The target is 4a-hydroxytetrahydrobiopterin dehydratase from Rhodobacterales.

Target sequence: MSVTAATPSDWKTVGKTASITRRFEFPDYARTSAFLDRVNALSEETGLFPDLGFAATYVNVTIPDDPERDQFALRINEAYAEGAE

Starting nanobody, numbered sequentially along the chain: QVQLQESGGGLVQPGGSLRLSCAASGLTDSIKAMGWFRQAPGKEREFVAMIRRSDGSTDYADSVKGRFTISRDNGKNTVYLQMDSLKPEDTAVYYCAATRFNLYPEGRYYHFSSWGQGTQVTVSS

Structure prediction before any mutation:
């Protein structure tokens, strides 16, 4: 269980407390695809690869139990916010 | 980082066949799936075929089903696209792609993270 960072409130625990998930919504596939590109870059940088469920206008990100889980979730949130600007 | 090298493109008559190959290197044990996309002039890149590393399951775009077959070698780091009954509409640059993600798409919204340089396939009489 992480002590250094709380799980961001917009992420939900999957089953027990091992994994967390969040759904991200987009107006079209261009915006969805751009977000996926930013997630790809983050995963290549950190070595943490979440499960990605997606279609044209949404992405469900599920992050496994990992010491960096909550920090990774915060960075995903930042990647989403970048696309809203 | 995963590196991908395609080969096997060329010029072929309608009704002909080509076999594309793609060899992966770097972080290959972390690859979850490999596949092929194509891009015709003036069009967006579109999904063609994919194969999952874990169980060898495949998926195909409707436009190629029954004509194209994706396969892999025993090491699972090289994939092949056998293209039979080629049509002029198959003319495109074909890109090998790989992902280190477990992807759960609805429909055929596949988004892969690593790409080769592409190989040209031209189907012309």
């Amino acid at each position: 269980m992480s002590v250094t960072a709380a799980t961001p409130s917009d992420w939900k625990t999957v089953g027990k407390t091992a994994s967390i998930t969040r759904r991200f919504e987009f107006p079209d596939y261009a915006r969805t695809s751009a977000f996926l590109d930013r997630v790809n870059a983050l995963s290549e940088e950190t070595g943490l690869f979440p499960d990605l469920g997606f279609a044209a206008t949404y992405v469900n990100v599920t992050i496994p139990d990992d010491p960096e889980r909550d920090q990774f979730a915060l960075r995903i949130n930042e990647a989403y916010a970048e696309g809203a600007e | 980082q995963v590196q991908l090298q395609e080969s096997g493109g060329g010029l072929v008559q309608p009704g002909g066949s080509l076999r594309l190959s793609c060899a992966a290197s770097g972080l290959t044990d972390s690859i979850k799936a490999m596949g092929w996309f194509r891009q015709a002039p003036g069009k967006e890149r579109e999904f063609v075929a994919m194969i999952r590393r874990s169980d060898g399951s495949t998926d195909y775009a409707d436009s190629v089903k029954g004509r194209f077959t994706i396969s892999r070698d025993n090491g699972k780091n090289t994939v092949y696209l056998q293209m039979d009954s080629l049509k002029p509409e198959d003319t495109a640059v074909y890109y090998c792609a790989a992902t280190r993600f477990n992807l759960y798409p609805e429909g055929r919204y596949y988004h892969f993270s690593s790409w080769g340089q592409g190989t040209q396939v031209t189907v012309s009489s």

All binding effects described here are estimated from computed structures, and none has been tested in an experiment.

## Variant 1

Problem: What happens when Glu106→Asp shortens an acidic side chain in the binder's CDR3 loop?

Solution: The modelled interaction gets weaker. Glu106 rests against Tyr58 on a target strand and hydrogen-bonds to it, whereas the variant has no reliable placement on the target. Aspartate keeps the charge, so the extra reach of glutamate probably matters.

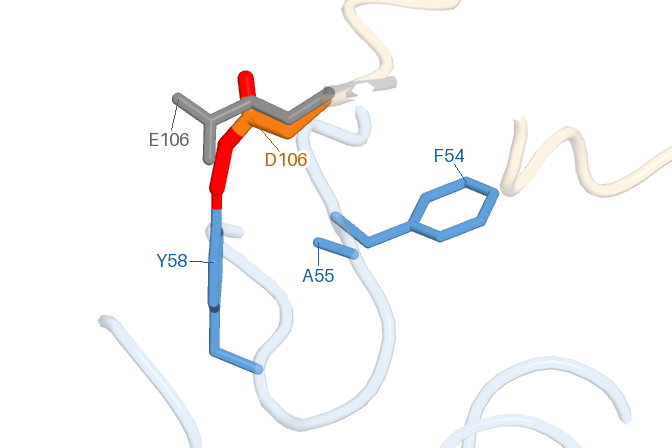
Binder mutation Glu106→Asp, with the old side chain gray, the new one orange, and target Phe54, Ala55 and Tyr58 blue. In every panel, a dashed line is a polar contact in that particular model; the discussion ignores those that don't recur across predictions.

## Variant 2

Problem: How does the binder respond to Arg100→Ser, also in CDR3?

Solution: This mutation is predicted to diminish binding. Arg100 forms a salt bridge with Glu44 on a target helix and lies against Phe49 in a target loop. Small, neutral serine seems unable to replace either contact, though the variant's position is too uncertain to confirm this.

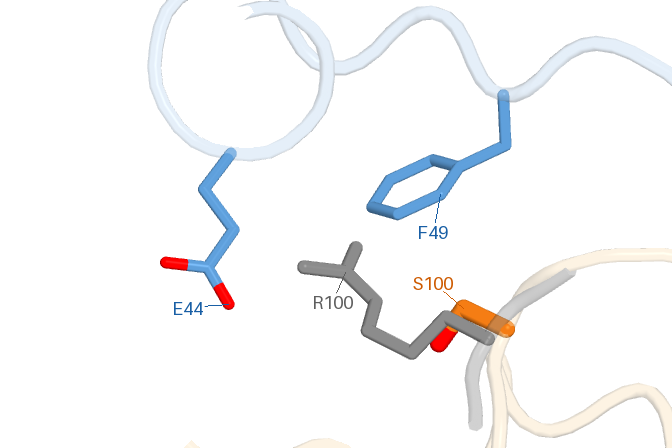
Binder mutation Arg100→Ser beside target Glu44 and Phe49.

## Variant 3

Problem: Arg100→Asn and Tyr104→Thr put smaller polar residues into CDR3. What is their joint effect?

Solution: The modelled interaction weakens, and no dependable binding arrangement emerges. The pair removes both the arginine that meets target Glu44 and Phe49 and the ring that leans on target Asp51. Either loss could be responsible.

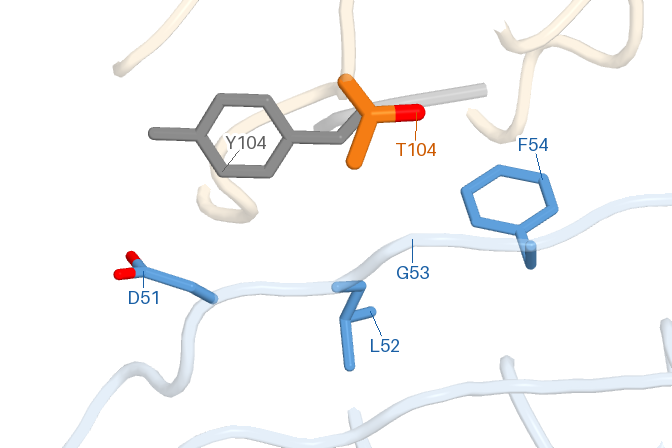
Binder mutation Tyr104→Thr with target Asp51, Leu52, Gly53 and Phe54.

## Variant 4

Problem: What does adding an aromatic ring to CDR3 through Leu103→Tyr do?

Solution: Binding is predicted to diminish. Leu103 has no consistent target contact in the starting design, and the tyrosine variant cannot be placed with confidence, so the contacts leave this result unexplained.

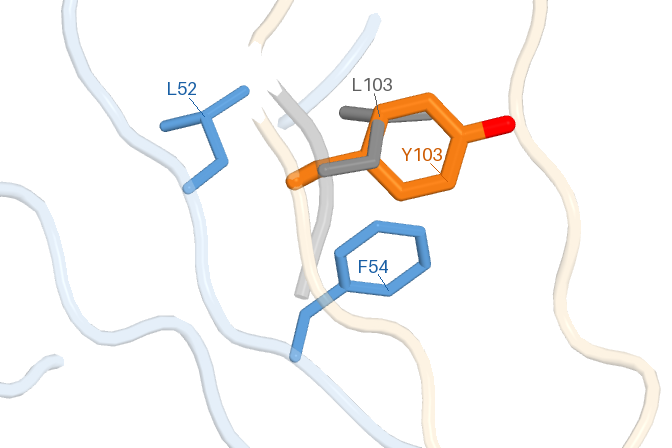
Binder mutation Leu103→Tyr near target Leu52 and Phe54.

## Variant 5

Problem: Arg100→His and Tyr109→His bring histidine to both sides of CDR3. Which way does the prediction move?

Solution: It moves toward a weaker interaction. In the starting design, Tyr109 nestles against target Tyr29, Phe54, Ala55 and Ala56, while Arg100 pairs with target Glu44. Histidine is smaller than either and mostly uncharged, so it may fill both roles poorly. The new geometry is unresolved, and the mutations' effects cannot be separated.

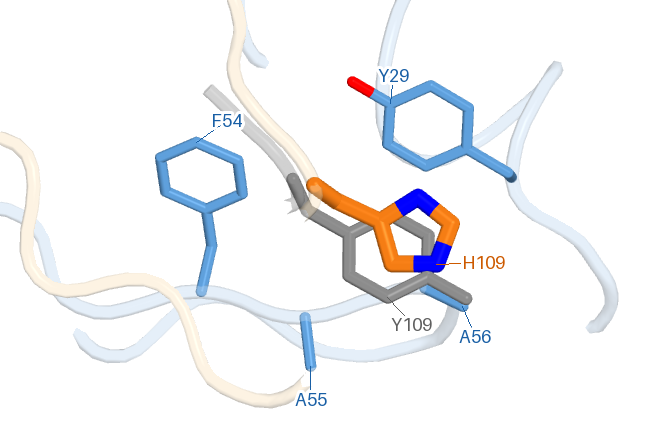
Binder mutation Tyr109→His with target Tyr29, Phe54, Ala55 and Ala56.

## Variant 6

Problem: Near the end of CDR3, Tyr110→Ile removes a ring and Phe112→Tyr adds a hydroxyl. How does this pair fare?

Solution: Together they are predicted to diminish binding. Tyr110 only grazes target Phe54, and Phe112 has no lasting contact with the target. With no trustworthy model of the new complex, the cause stays open.

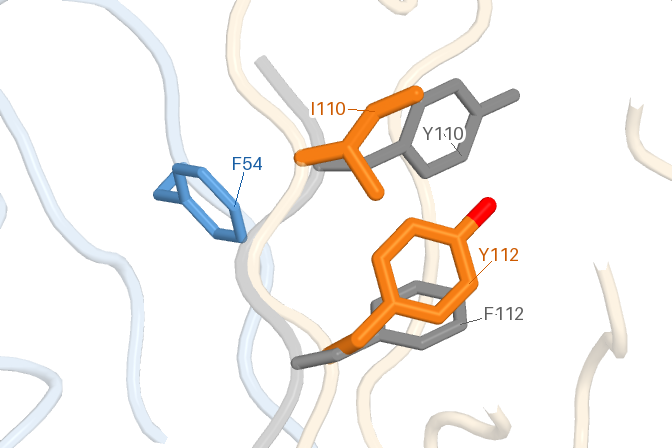
Binder mutations Tyr110→Ile and Phe112→Tyr, shown with target Phe54.

## Variant 7

Problem: What results from combining Leu103→Phe with Glu106→Asp in CDR3?

Solution: The modelled interaction gets weaker. Unlike the leucine it replaces, Phe103 settles against target Leu52 and Phe54. Asp106 keeps the hydrogen bond to target Tyr58 and bonds backbone to backbone with target Phe54, but loses glutamate's packing against Tyr58. That loss may contribute, since Glu106→Asp is also unfavorable alone. New contacts do not necessarily add up to a better design.

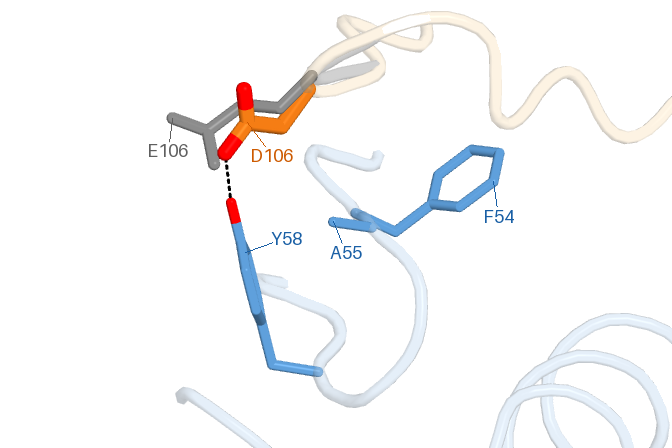
Binder mutation Glu106→Asp alongside target Phe54, Ala55 and Tyr58.

## Variant 8

Problem: Asn102→Gln lengthens a CDR3 amide side chain by one carbon. What follows?

Solution: The mutation is predicted to diminish binding. Asn102 hydrogen-bonds to Asp51 on a target strand, while the glutamine variant finds no well-defined fit. Because the amide remains, the result suggests that side-chain length matters here.

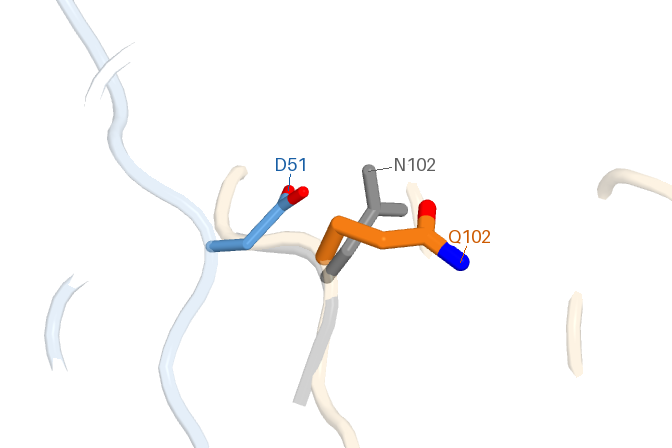
Binder mutation Asn102→Gln next to target Asp51.

## Variant 9

Problem: What if CDR3 receives both Asn102→Ser and Tyr104→Asp?

Solution: The modelled interaction becomes much weaker. Both original residues engage target Asp51, the asparagine by hydrogen bonding and the tyrosine by packing. Serine may fall short, and the new aspartate may repel Asp51. Both ideas are inferences, as the variant has no reliable bound structure.

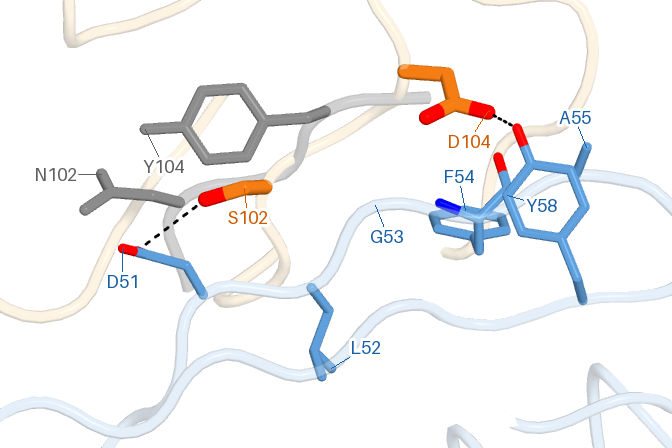
Binder mutations Asn102→Ser and Tyr104→Asp with target Asp51 through Ala55 and Tyr58.

## Variant 10

Problem: Tyr109→Trp enlarges an aromatic side chain in CDR3. How does it compare with the best design so far?

Solution: Predicted binding diminishes. Trp109 meets the same target residues as tyrosine, namely Tyr29, Phe54, Ala55 and Ala56, and binder Glu106 even gains a hydrogen bond to the Phe54 backbone. These contacts do not account for the decline.

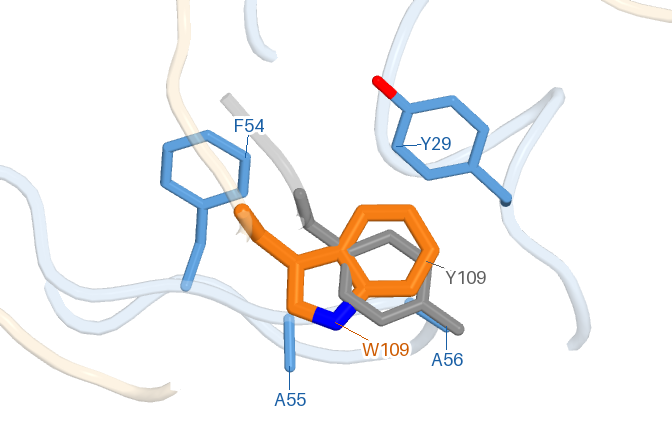
Binder mutation Tyr109→Trp among target Tyr29, Phe54, Ala55 and Ala56.

## Variant 11

Problem: Tyr110→Gln exchanges a CDR3 ring for a flexible amide. What is the effect?

Solution: This mutation is predicted to boost binding greatly, and the variant becomes the best design so far. Tyr110 merely brushes target Phe54, and Gln110 makes similarly light contact with target Tyr29 and Phe54. Elsewhere, binder Pro105 now packs against Phe54. Glutamine may let the loop settle more favorably. Ring removal may not be the whole story, since isoleucine here, paired with Phe112→Tyr, is unfavorable.

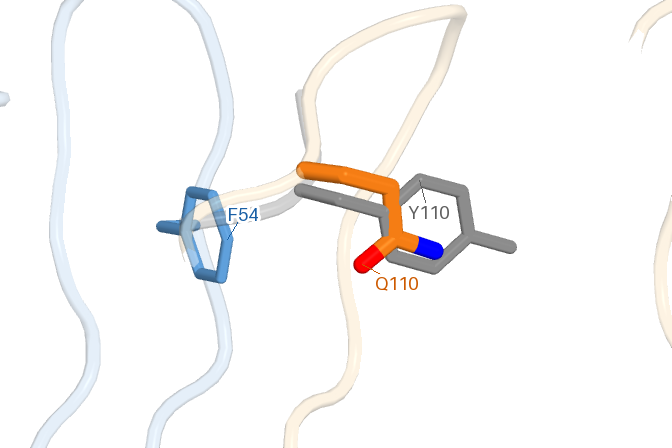
Binder mutation Tyr110→Gln beside target Phe54.

## Variant 12

Problem: With Gln110 retained, what do the binder mutations Ala33→Ile in CDR1 and His111→Leu in CDR3 do?

Solution: The modelled interaction gets stronger, and both mutations carry forward. Binder position 33 has no steady target contact before or after. His111 hydrogen-bonds to target Ser33 and Asp37 and touches target Ser33, Leu36 and Phe54. Leu111 instead lies against Leu36 and Asn40 on the target helix, where the pairing of leucines is a plausible hydrophobic match.

The interface also shifts elsewhere. Target Tyr29 gains packing from binder Arg108 and a hydrogen bond from binder Gln110, while binder Asn102 trades its hydrogen bond to target Asp51 for packing. Binder Arg100 and Phe101 lose contact with target Glu44 and Val39, respectively. Neither mutation is tested alone, so the credit belongs to the pair.

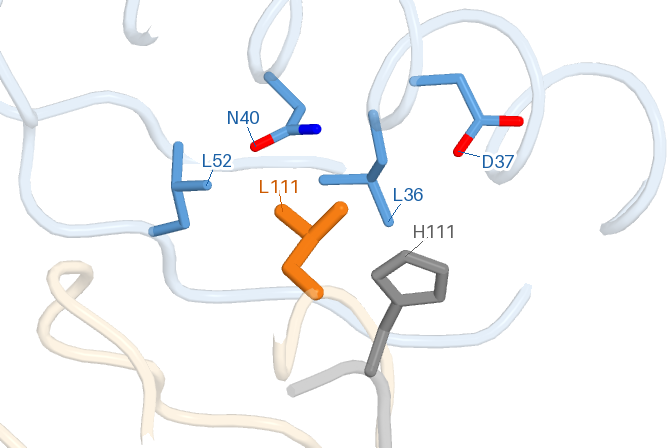
Binder mutation His111→Leu with target Leu36, Asp37, Asn40 and Leu52, the old binder superimposed on the new pose.

## Variant 13

Problem: The best design so far carries Ile33, Gln110 and Leu111. How does it respond to Phe101→Thr in CDR3?

Solution: Binding is predicted to diminish sharply. Phe101 spans Asn40 and Ser43 on the target's helix, Phe49 and Pro50 in its loop, and Leu52 on its strand. Threonine is probably too small and polar to fill this partly hydrophobic site, and the variant has no convincing placement.

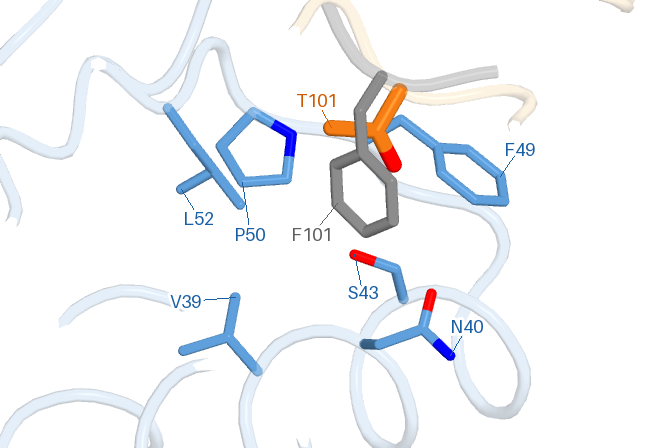
Binder mutation Phe101→Thr among target Val39, Asn40, Ser43, Phe49, Pro50 and Leu52.

## Variant 14

Problem: Arg100→Gln and Phe101→Asp make CDR3 more negative. What is the outcome?

Solution: The modelled interaction gets far weaker, with no clear bound arrangement. Arg100 normally leans on target Phe49, which Phe101 also touches. Putting a charge where that phenylalanine meets nonpolar target residues is likely costly, although the arginine's loss may contribute too.

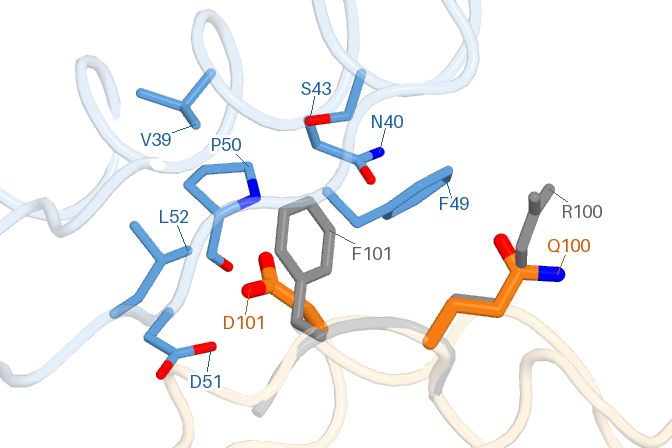
Binder mutations Arg100→Gln and Phe101→Asp overlaid on the earlier pose, with target Val39, Asn40, Ser43 and Phe49 through Leu52.

## Variant 15

Problem: What happens when Arg100→Leu and Glu106→Tyr remove opposite charges from CDR3?

Solution: The pair is predicted to diminish binding. Leu100 preserves the packing against target Phe49. Tyr106, however, holds no stable contact, giving up glutamate's backbone hydrogen bond with target Phe54, packing against Ala55 and hydrogen bond to Tyr58.

Binder Leu103 and Tyr104 also lose their packing against target Phe54 and Asp51, respectively, and binder Arg108 moves from target Tyr29 to Ser33 and Leu36. This suggests a loosened hold on the target strand, though neither mutation's effect is isolated.

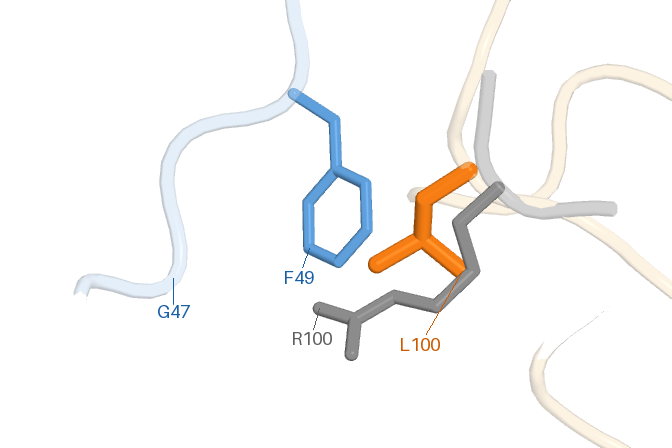
Binder mutation Arg100→Leu near target Gly47 and Phe49.

## Variant 16

Problem: How does Arg100→Thr alone, in CDR3, affect the best design so far?

Solution: The modelled interaction gets much weaker, and the binder's placement becomes uncertain. Arg100 by now rests on target Phe49 without the Glu44 salt bridge, so that bridge cannot be its only value. Its long hydrocarbon stem may offer packing that short, branched threonine cannot.

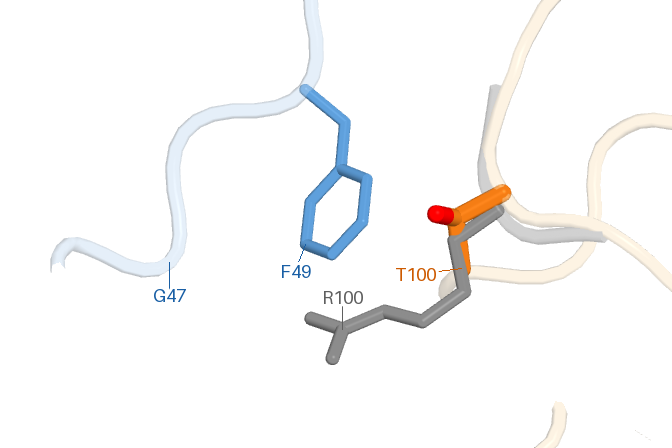
Binder mutation Arg100→Thr overlaid on the earlier pose, with target Gly47 and Phe49.

## What this target wants

The overall best design is variant 12, carrying Ala33→Ile, Tyr110→Gln and His111→Leu. Its modelled interaction is much stronger than that of the starting nanobody, and its interface is predicted with confidence.

Final sequence: QVQLQESGGGLVQPGGSLRLSCAASGLTDSIKIMGWFRQAPGKEREFVAMIRRSDGSTDYADSVKGRFTISRDNGKNTVYLQMDSLKPEDTAVYYCAATRFNLYPEGRYQLFSSWGQGTQVTVSS

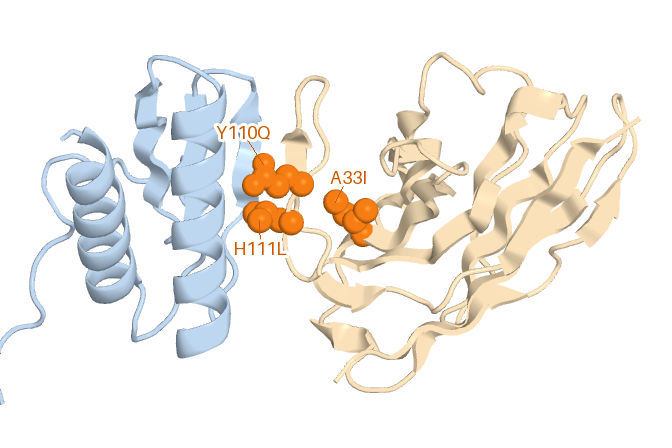
The whole final complex, with the target pale blue, the binder pale orange and the side chains that differ from the start as orange spheres.

The predictions favor an interface carried by CDR3. A long side chain at binder position 100, preferably arginine, lies against target Phe49, while aromatic Phe101 fills the site between the target's helix, loop and strand.

Along the target strand, binder Asn102, Tyr104 and Glu106 form backbone hydrogen bonds with Leu52 or Phe54, and binder Leu103 and Pro105 add nonpolar packing against Phe54. The favored side chains include a short amide at 102 and a glutamate at 106 that reaches target Tyr58.

At the helix, the models favor a polar residue beside a hydrophobic one. Binder Gln110 hydrogen-bonds to target Tyr29, Ser33 and Asp37, and binder Leu111, introduced together with Ile33, covers target Leu36 and Asn40.

The predictions argue against shortening binder residues 100 or 106, placing small polar or charged residues at 101, lengthening 102, and enlarging 103 or 109. Judging only from paired mutations, they also favor keeping tyrosine at 104 and avoiding an acid there, next to target Asp51.